# A nanobody against shikimate kinase

The surface this nanobody covers on shikimate kinase, from Pseudomonadota, combines a strand with the exposed sides of neighbouring helices. It offers aromatic and aliphatic side chains, polar groups and some accessible backbone.

Target sequence: MTAKNIIIVGITGVGKTTIGKVLSEKLDKQFIDLDKYIEVSCGVDIPTIFELEGEQGFRDRESLALKQVISQNDNYVLSLGGGCVIRAENRQIITRSNNLVLQLIADLKVIVERLVKSPNKRPLLANQDIQQKIENLFNERKEFYDAVSDLTVNTTNLKPAQVVSKVEQYL

Starting nanobody: EVQLVESGGGLVQAGESLRLSCAASGSIGYIYAMGWYRQPPGKQREGVAAIPYFGSANYAESVKGRFAISKANAKNTVYLQMNSLRPEDTAVYYCKVVTSDGDYWGQGTQVTVSS

Modelled complex:
Amino acid sequence: MTAKNIIIVGITGVGKTTIGKVLSEKLDKQFIDLDKYIEVSCGVDIPTIFELEGEQGFRDRESLALKQVISQNDNYVLSLGGGCVIRAENRQIITRSNNLVLQLIADLKVIVERLVKSPNKRPLLANQDIQQKIENLFNERKEFYDAVSDLTVNTTNLKPAQVVSKVEQYL
Amino acid sequence: EVQLVESGGGLVQAGESLRLSCAASGSIGYIYAMGWYRQPPGKQREGVAAIPYFGSANYAESVKGRFAISKANAKNTVYLQMNSLRPEDTAVYYCKVVTSDGDYWGQGTQVTVSS
């Protein structure tokens, strides 16, 4: 039985948006990016939300957005922000029976390279801090990613099409 | 292909009303928001109103209380009701749709308000 909905989790820079778009096209599902949904709903980008309302304010909006998207849509691939799994209430929603939860992982060196090459991803901290920051975030969240995931795919040496093929084989 | 078809523009006198519509067709992906922008003569394009899929409609200060944005999701259509029109509302009005596949713009419809 093929899951009707796919939810993609993983740390920032692991390729959730790229993989999500390719997967949604292959499976004839709509692609939804929760971070984009939040930004459009608020009318400002996520860094501005953090500046004005703090991390707690952003997490409240993130939880609300997750509930809205899942309750009002069907047949989707949904990409979550890297911190969406932190709240237990979000994990309960994510793991509902209609969802296949796909965790993407990659070697930290690959993640850092992807983030540095992104035209719109300039770290606010010193360049040597980005690798340590990503490692710390992943270590803090690994338990939560593992707890919600039905399938984990390491993307370190895979092109997007190869990742999609692994997901298709599991379905 | 995605097409945005705007209609409802025209020439009216100050104090009158117009209703703009914009229908999106084609393979358009997930719609995050729809909205209206305008370009007054000799000026840059500016935001007028936007309605996200969820959340409250937003308006430019100059049109609050006079303009109302609404949508019909089943038709992928957004509307702009423009009441109490003023000569300074004269502009080409553009529909914008923000989607998972990118942002799309209509061709524009002229609204002219004479005094």

Nothing here is measured in a laboratory: both the structures and the effects are computed. Numbering is sequential along each chain and follows no antibody scheme. Each step makes substitutions in the best binder so far, called the reference.

## The aromatic residues at the interface

What does Tyr32Arg/Tyr53Thr do? In CDR1, Tyr32 hydrogen-bonds to the backbone of target Asp33 and rests against target Lys36, Tyr37 and Val40. In CDR2, Tyr53 grazes target Gln72.

Predicted affinity is far lower, with no reliable pose, so the starting design remains the reference. Flexible, charged arginine probably replaces the ring poorly, although threonine may contribute.

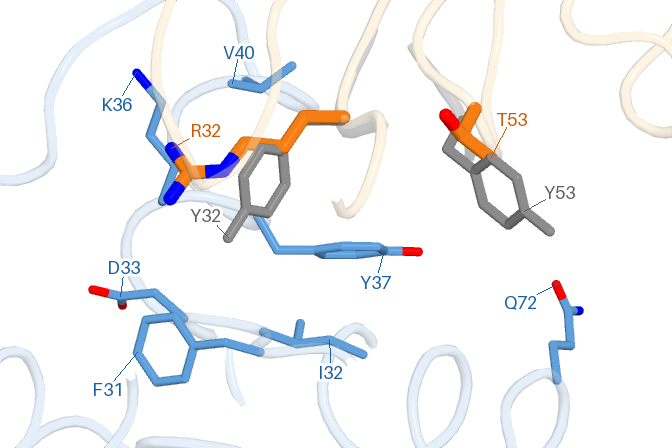
Tyr32Arg/Tyr53Thr is overlaid on the reference pose, with old side chains gray, new ones orange, and target residues, including Asp33, Tyr37 and Gln72, blue. Here and below, any dashes link polar atoms that lie close in one sampled model; the discussion ignores those that don't recur across predictions.

How does Tyr53Trp/Phe54Leu fare? Next to the lightly engaged Tyr53, binder Phe54 lies against target Tyr37, Gln68 and Gln72, and its backbone hydrogen-bonds to target Ser41.

The prediction is essentially unchanged, and the reference stays. Trp53 finds no lasting contact, while Leu54 meets target Tyr37 and Gln72 and hydrogen-bonds to Tyr37 through its backbone. Another hydrophobic side chain can apparently serve at 54 here.

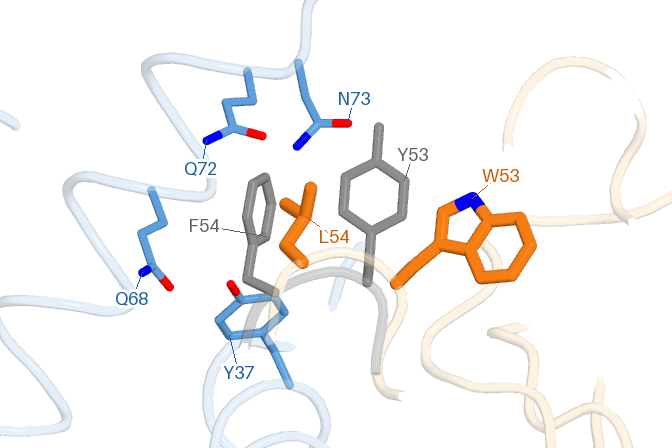
Tyr53Trp/Phe54Leu appears with target Tyr37, Gln68 and Gln72.

What follows from Tyr30Phe/Ser100Phe? Tyr30 in CDR1 sits against target Ile32 and Tyr37, and Ser100 in CDR3 against target Phe31.

The variant comes out far ahead in the prediction and becomes the reference. Phe30 keeps the same partners, while Phe100 spans target Thr17, Lys21, Phe31, Asp33 and Lys36. Binder Tyr53 gains a hydrogen bond to target Asn73, and binder Asp101 a salt bridge to target Lys21. Shedding a hydroxyl at a hydrophobic contact may help, as may the added contacts, but neither substitution is isolated.

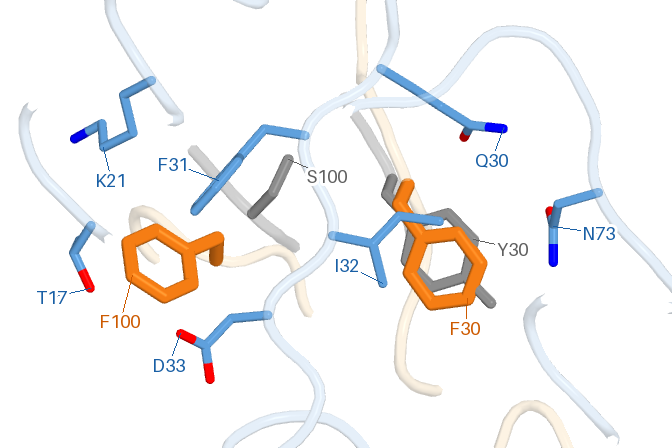
Tyr30Phe/Ser100Phe is shown with target Lys21, Phe31 and Ile32.

## CDR1 and its neighbouring loops

What is the effect of Phe30Leu/Pro52His? Binder Phe30 contacts target Ile32 and Tyr37, while Pro52 in CDR2 just brushes target Val40 and Ser41.

The predicted effect is strongly negative, and no dependable pose emerges. Leucine may cover the patch less well than a flat ring, or losing proline may reshape CDR2.

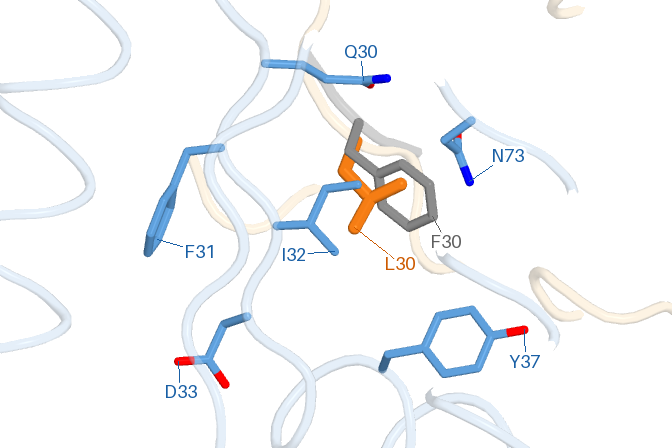
Phe30Leu is overlaid on the reference pose near target Ile32 and Tyr37.

What about Tyr32Phe/Phe100Gln? Binder Tyr32 hydrogen-bonds to the backbone of target Asp33, and Phe100 covers the patch around target Phe31.

Predicted affinity decreases sharply, leaving the binder's placement uncertain. Phenylalanine lacks tyrosine's hydrogen-bonding hydroxyl, a plausible cause, though the glutamine could also matter.

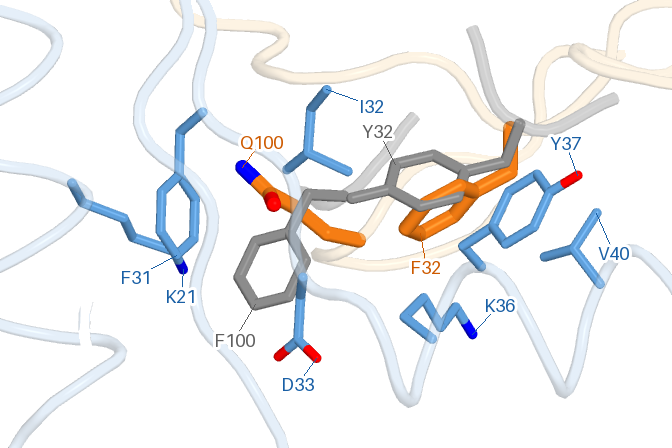
Tyr32Phe/Phe100Gln appears with target Phe31, Asp33 and Lys36.

How does Phe30Pro/Tyr32Gln compare? Both original rings lean on target Tyr37, with Phe30 also reaching target Ile32 and Tyr32 reaching target Val40.

The pair is predicted to destabilize the complex greatly, and yields no trustworthy pose. Losing both rings probably strips CDR1 of its packing, and proline may distort the loop.

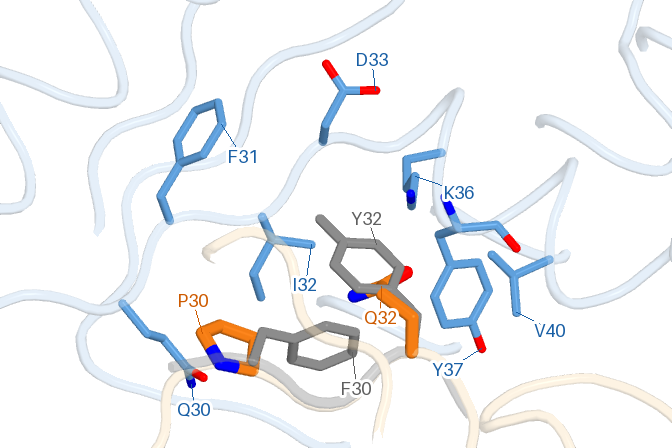
Phe30Pro/Tyr32Gln is superimposed on the reference pose beside target Ile32, Tyr37 and Val40.

What happens with Tyr53Phe/Asp101Asn? Binder Tyr53 rests on target Tyr37 and hydrogen-bonds to target Asn73, while Asp101 forms the salt bridge with target Lys21.

Predicted affinity is lower, so the reference holds. Phe53 touches both partners without the hydrogen bond, and Asn101 trades the salt bridge for a hydrogen bond. Either weakened polar contact could account for the decline.

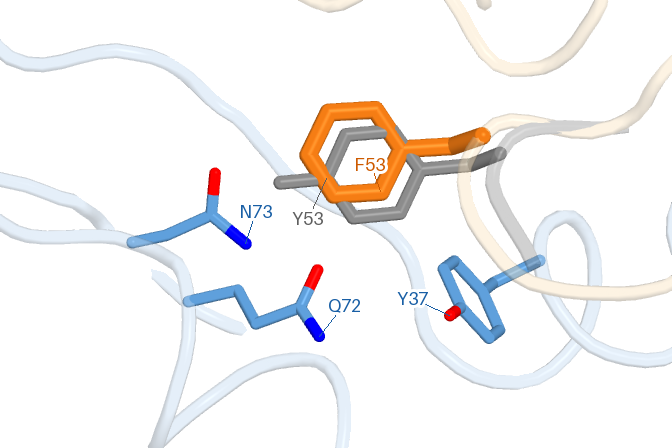
Tyr53Phe is shown with target Tyr37, Gln72 and Asn73.

Where does Ala33Arg/Val98Asp land? Binder Ala33 skims target Val40, and Val98 in CDR3 skims target Lys36 and Val40.

It comes out far behind in the prediction, without a settled pose. Such light contacts explain little, but two new charges may disrupt the packing of the loops themselves.

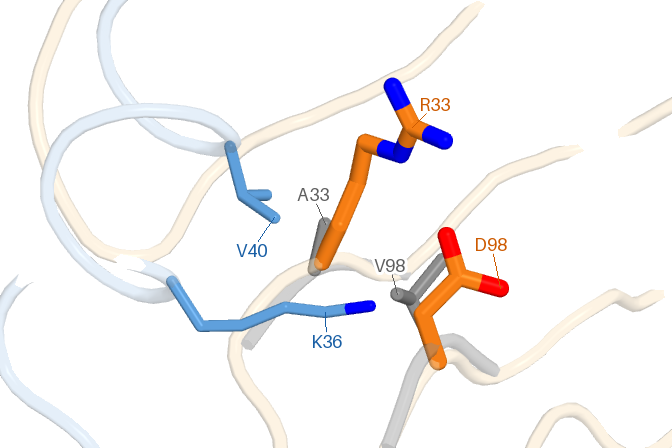
Ala33Arg/Val98Asp is overlaid on the reference pose near target Lys36 and Val40.

What does Phe30Ile/Phe54Leu bring? Binder Phe30 lies on target Ile32 and Tyr37, and Phe54 on target Tyr37, Gln68 and Gln72.

Predicted affinity is much lower, and the pose is unresolved. Because Leu54 is tolerated in an earlier background, suspicion falls on the branched, nonaromatic isoleucine at 30.

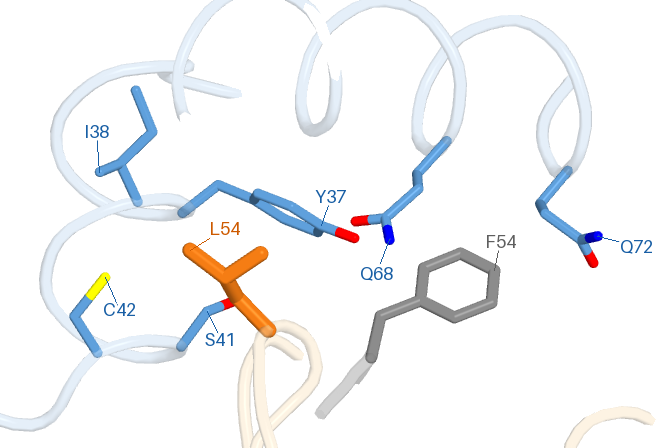
Phe54Leu is laid onto the reference pose beside target Tyr37, Ser41 and Gln68.

How does Gly29Leu/Tyr32Phe fare? Binder Gly29 has no consistent target contact, while Tyr32 bonds to the backbone of target Asp33.

The predicted effect is large and negative, with no credible pose. This again suggests that the hydroxyl matters, although CDR1 may also need glycine's flexibility.

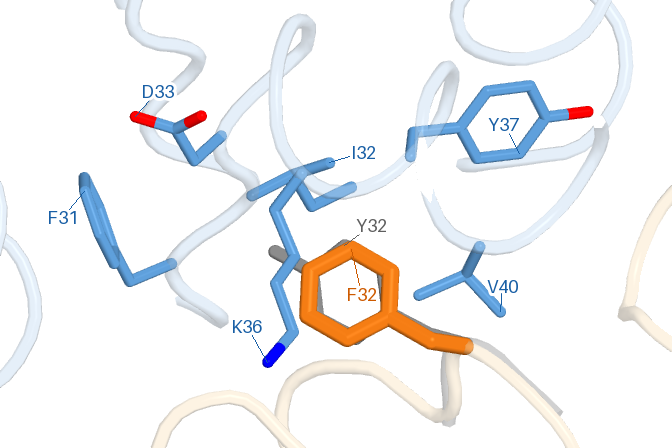
Tyr32Phe is overlaid on the reference pose near target Asp33, Lys36 and Tyr37.

What comes of Phe30Leu/Asp101Met? Binder Phe30 meets target Ile32 and Tyr37, and Asp101 pairs with target Lys21.

Predicted affinity decreases steeply, and the binder cannot be placed reliably. Methionine cannot form the salt bridge, but the Asn101 variant loses it too and suffers less, which hints at a cost from Leu30.

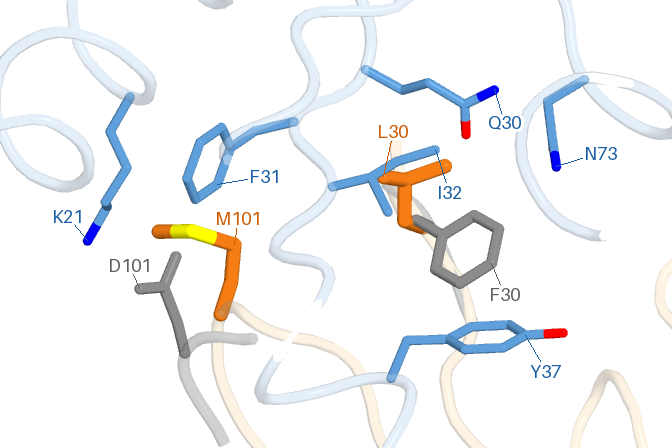
Phe30Leu/Asp101Met is superimposed on the reference pose with target Lys21, Ile32 and Tyr37.

And Phe30Leu/Phe100Leu? The original rings cover target Ile32 and Tyr37, and the patch around target Phe31, respectively.

This variant comes out far behind in the prediction, again with an uncertain pose. Every Leu30 variant fares badly, suggesting that hydrophobicity alone is insufficient there, though each carries a second substitution.

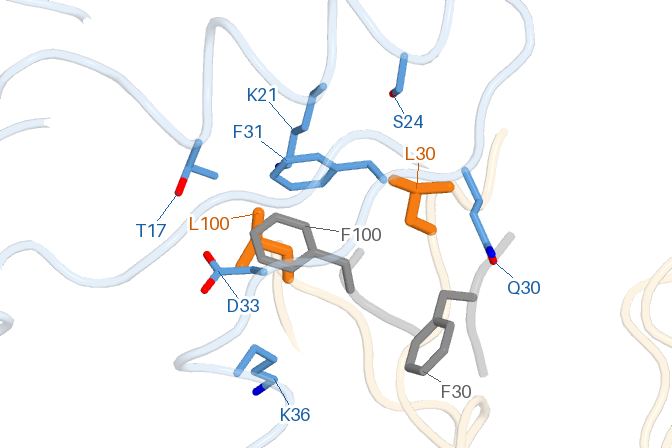
Phe30Leu/Phe100Leu appears with target Thr17, Lys21 and Phe31.

## The flanks around target Tyr37 and Phe31

What does Tyr53Asp/Phe100Ser do? In the reference, still the Tyr30Phe/Ser100Phe design, Tyr53 contacts target Tyr37 and Asn73, and Phe100 spreads from target Thr17 and Lys21 across Phe31 to Asp33 and Lys36.

Predicted affinity increases, and this becomes the reference. Asp53 packs against target Tyr37 and hydrogen-bonds to it, while binder Pro52 settles onto target Val40. Ser100 retains only target Phe31, binder Phe54 leaves target Gln72, and the Asp101 salt bridge disappears. A better CDR2 fit may outweigh these losses. With serine restored, the gain over the start evidently needs no ring at 100.

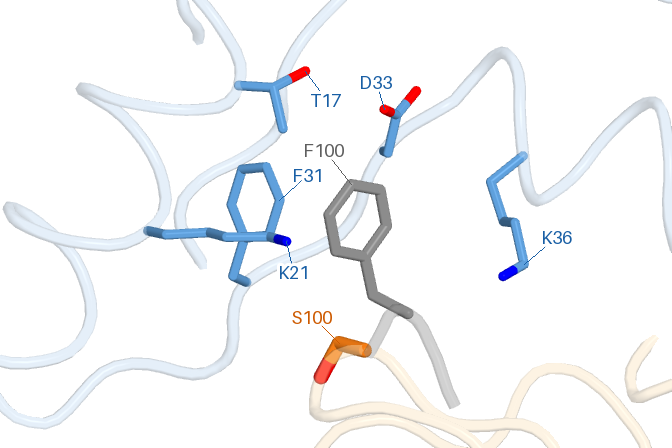
Phe100Ser is shown with target Lys21, Phe31 and Lys36.

How does Phe30His/Tyr32Asp compare? Binder Phe30 touches target Ile32 and Tyr37, while Tyr32 engages target Asp33, Lys36, Tyr37 and Val40.

These substitutions are predicted to destabilize the complex severely, and no reliable pose remains. Histidine is probably too polar for its patch, and aspartate too short to replace tyrosine.

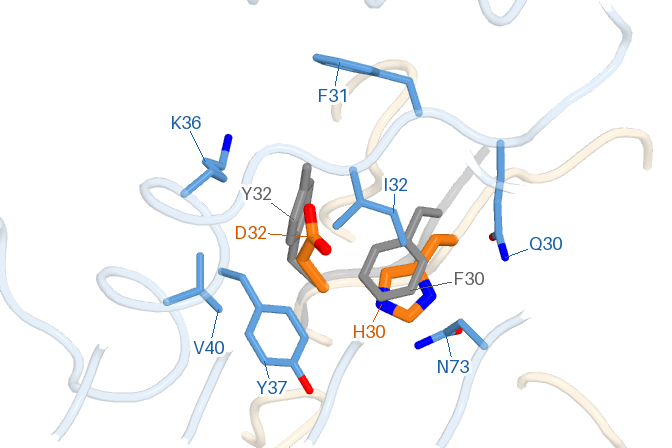
Phe30His/Tyr32Asp is overlaid on the reference pose near target Ile32, Tyr37 and Val40.

What follows from Asp53Asn/Ser100Tyr? Binder Asp53 hydrogen-bonds to target Tyr37, and Ser100 touches target Phe31.

The variant comes out behind in the prediction and is set aside. Tyr100 recovers the broad patch that Phe100 covers, and the salt bridge and Phe54's contact with target Gln72 return. However, Asn53 has no stable contact, Pro52 loses its packing against target Val40 and Ser41, and Phe54 loses its bond to target Ser41. The seating of CDR2 seems to matter more than extra CDR3 contact.

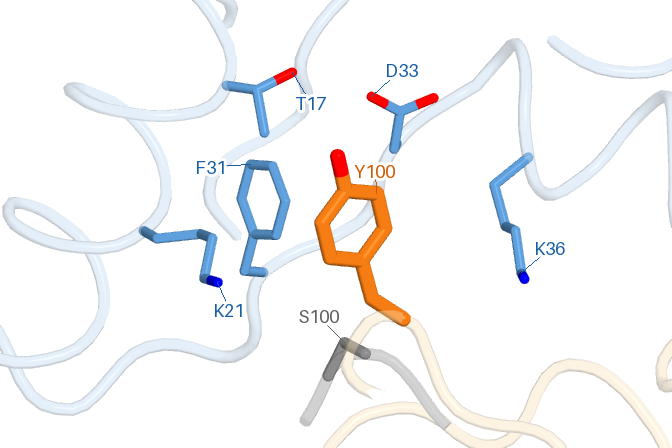
Ser100Tyr appears with target Thr17, Lys21 and Phe31.

## Around target Val40 and Ser41

What is the effect of Ala33Gly/Ser56Ala? Binder Ala33 grazes target Val40, and Ser56 in CDR2 has no persistent target contact.

The predicted effect is positive, making this the reference. Gly33 still only grazes target Val40, and Ala56 gains no partner, so the contacts do not explain the improvement.

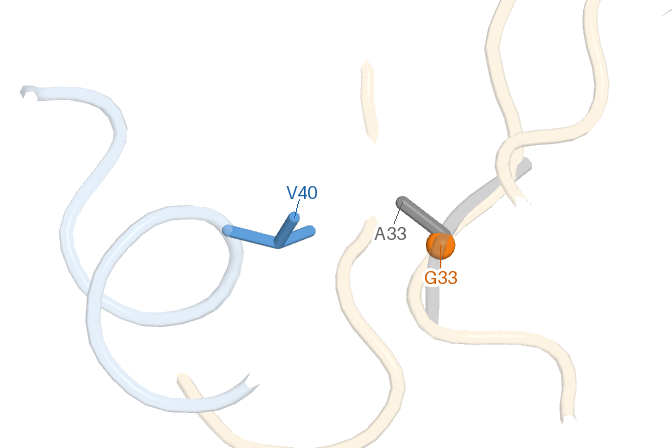
Ala33Gly is shown beside target Val40.

What happens with Pro52Glu/Phe54Pro? Binder Pro52 rests on target Val40 and Ser41. Phe54 meets target Tyr37, Leu64 and Gln68, and its backbone bonds to target Ser41.

Predicted affinity is far lower, with no dependable pose, and the reference stays. Proline at 54 removes both the aromatic ring and the backbone amide hydrogen, while glutamate brings charge to a hydrophobic contact. Either could unseat CDR2.

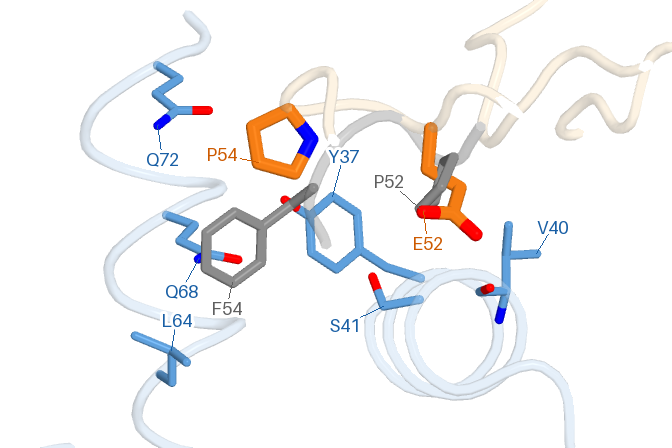
Pro52Glu/Phe54Pro appears with target Tyr37, Val40, Ser41 and Leu64.

## The whole interface

The best design carries Tyr30Phe/Ala33Gly/Tyr53Asp/Ser56Ala. Its interface is confidently modelled, and its predicted affinity is far higher than the starting nanobody's.

Final sequence: EVQLVESGGGLVQAGESLRLSCAASGSIGFIYGMGWYRQPPGKQREGVAAIPDFGAANYAESVKGRFAISKANAKNTVYLQMNSLRPEDTAVYYCKVVTSDGDYWGQGTQVTVSS

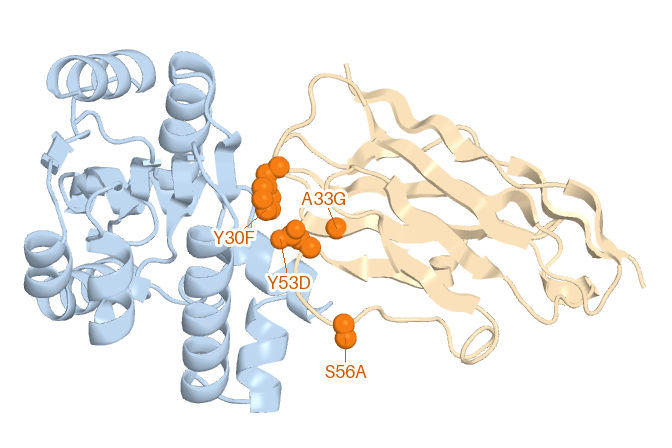
The final complex shows the target in pale blue, the binder in pale orange, and side chains that differ from the start as orange spheres.

The predictions favor a binder that surrounds target Tyr37 with CDR1 and CDR2, although paired substitutions leave individual contributions uncertain. In CDR1, that means phenylalanine at 30 against target Ile32, and tyrosine at 32 to combine packing with a bond to the target backbone. In CDR2, it means proline at 52, aspartate at 53 bonding to target Tyr37, and a hydrophobic residue such as phenylalanine at 54.

Small residues suit binder positions 33 and 56. Serine suffices at 100, where it packs against target Phe31 and hydrogen-bonds to its backbone in the final model. The predictions argue against aliphatic residues or histidine at 30, replacing Tyr32 or Pro52, charging 33 and 98 together, and enlarging the CDR3 contact at the expense of CDR2.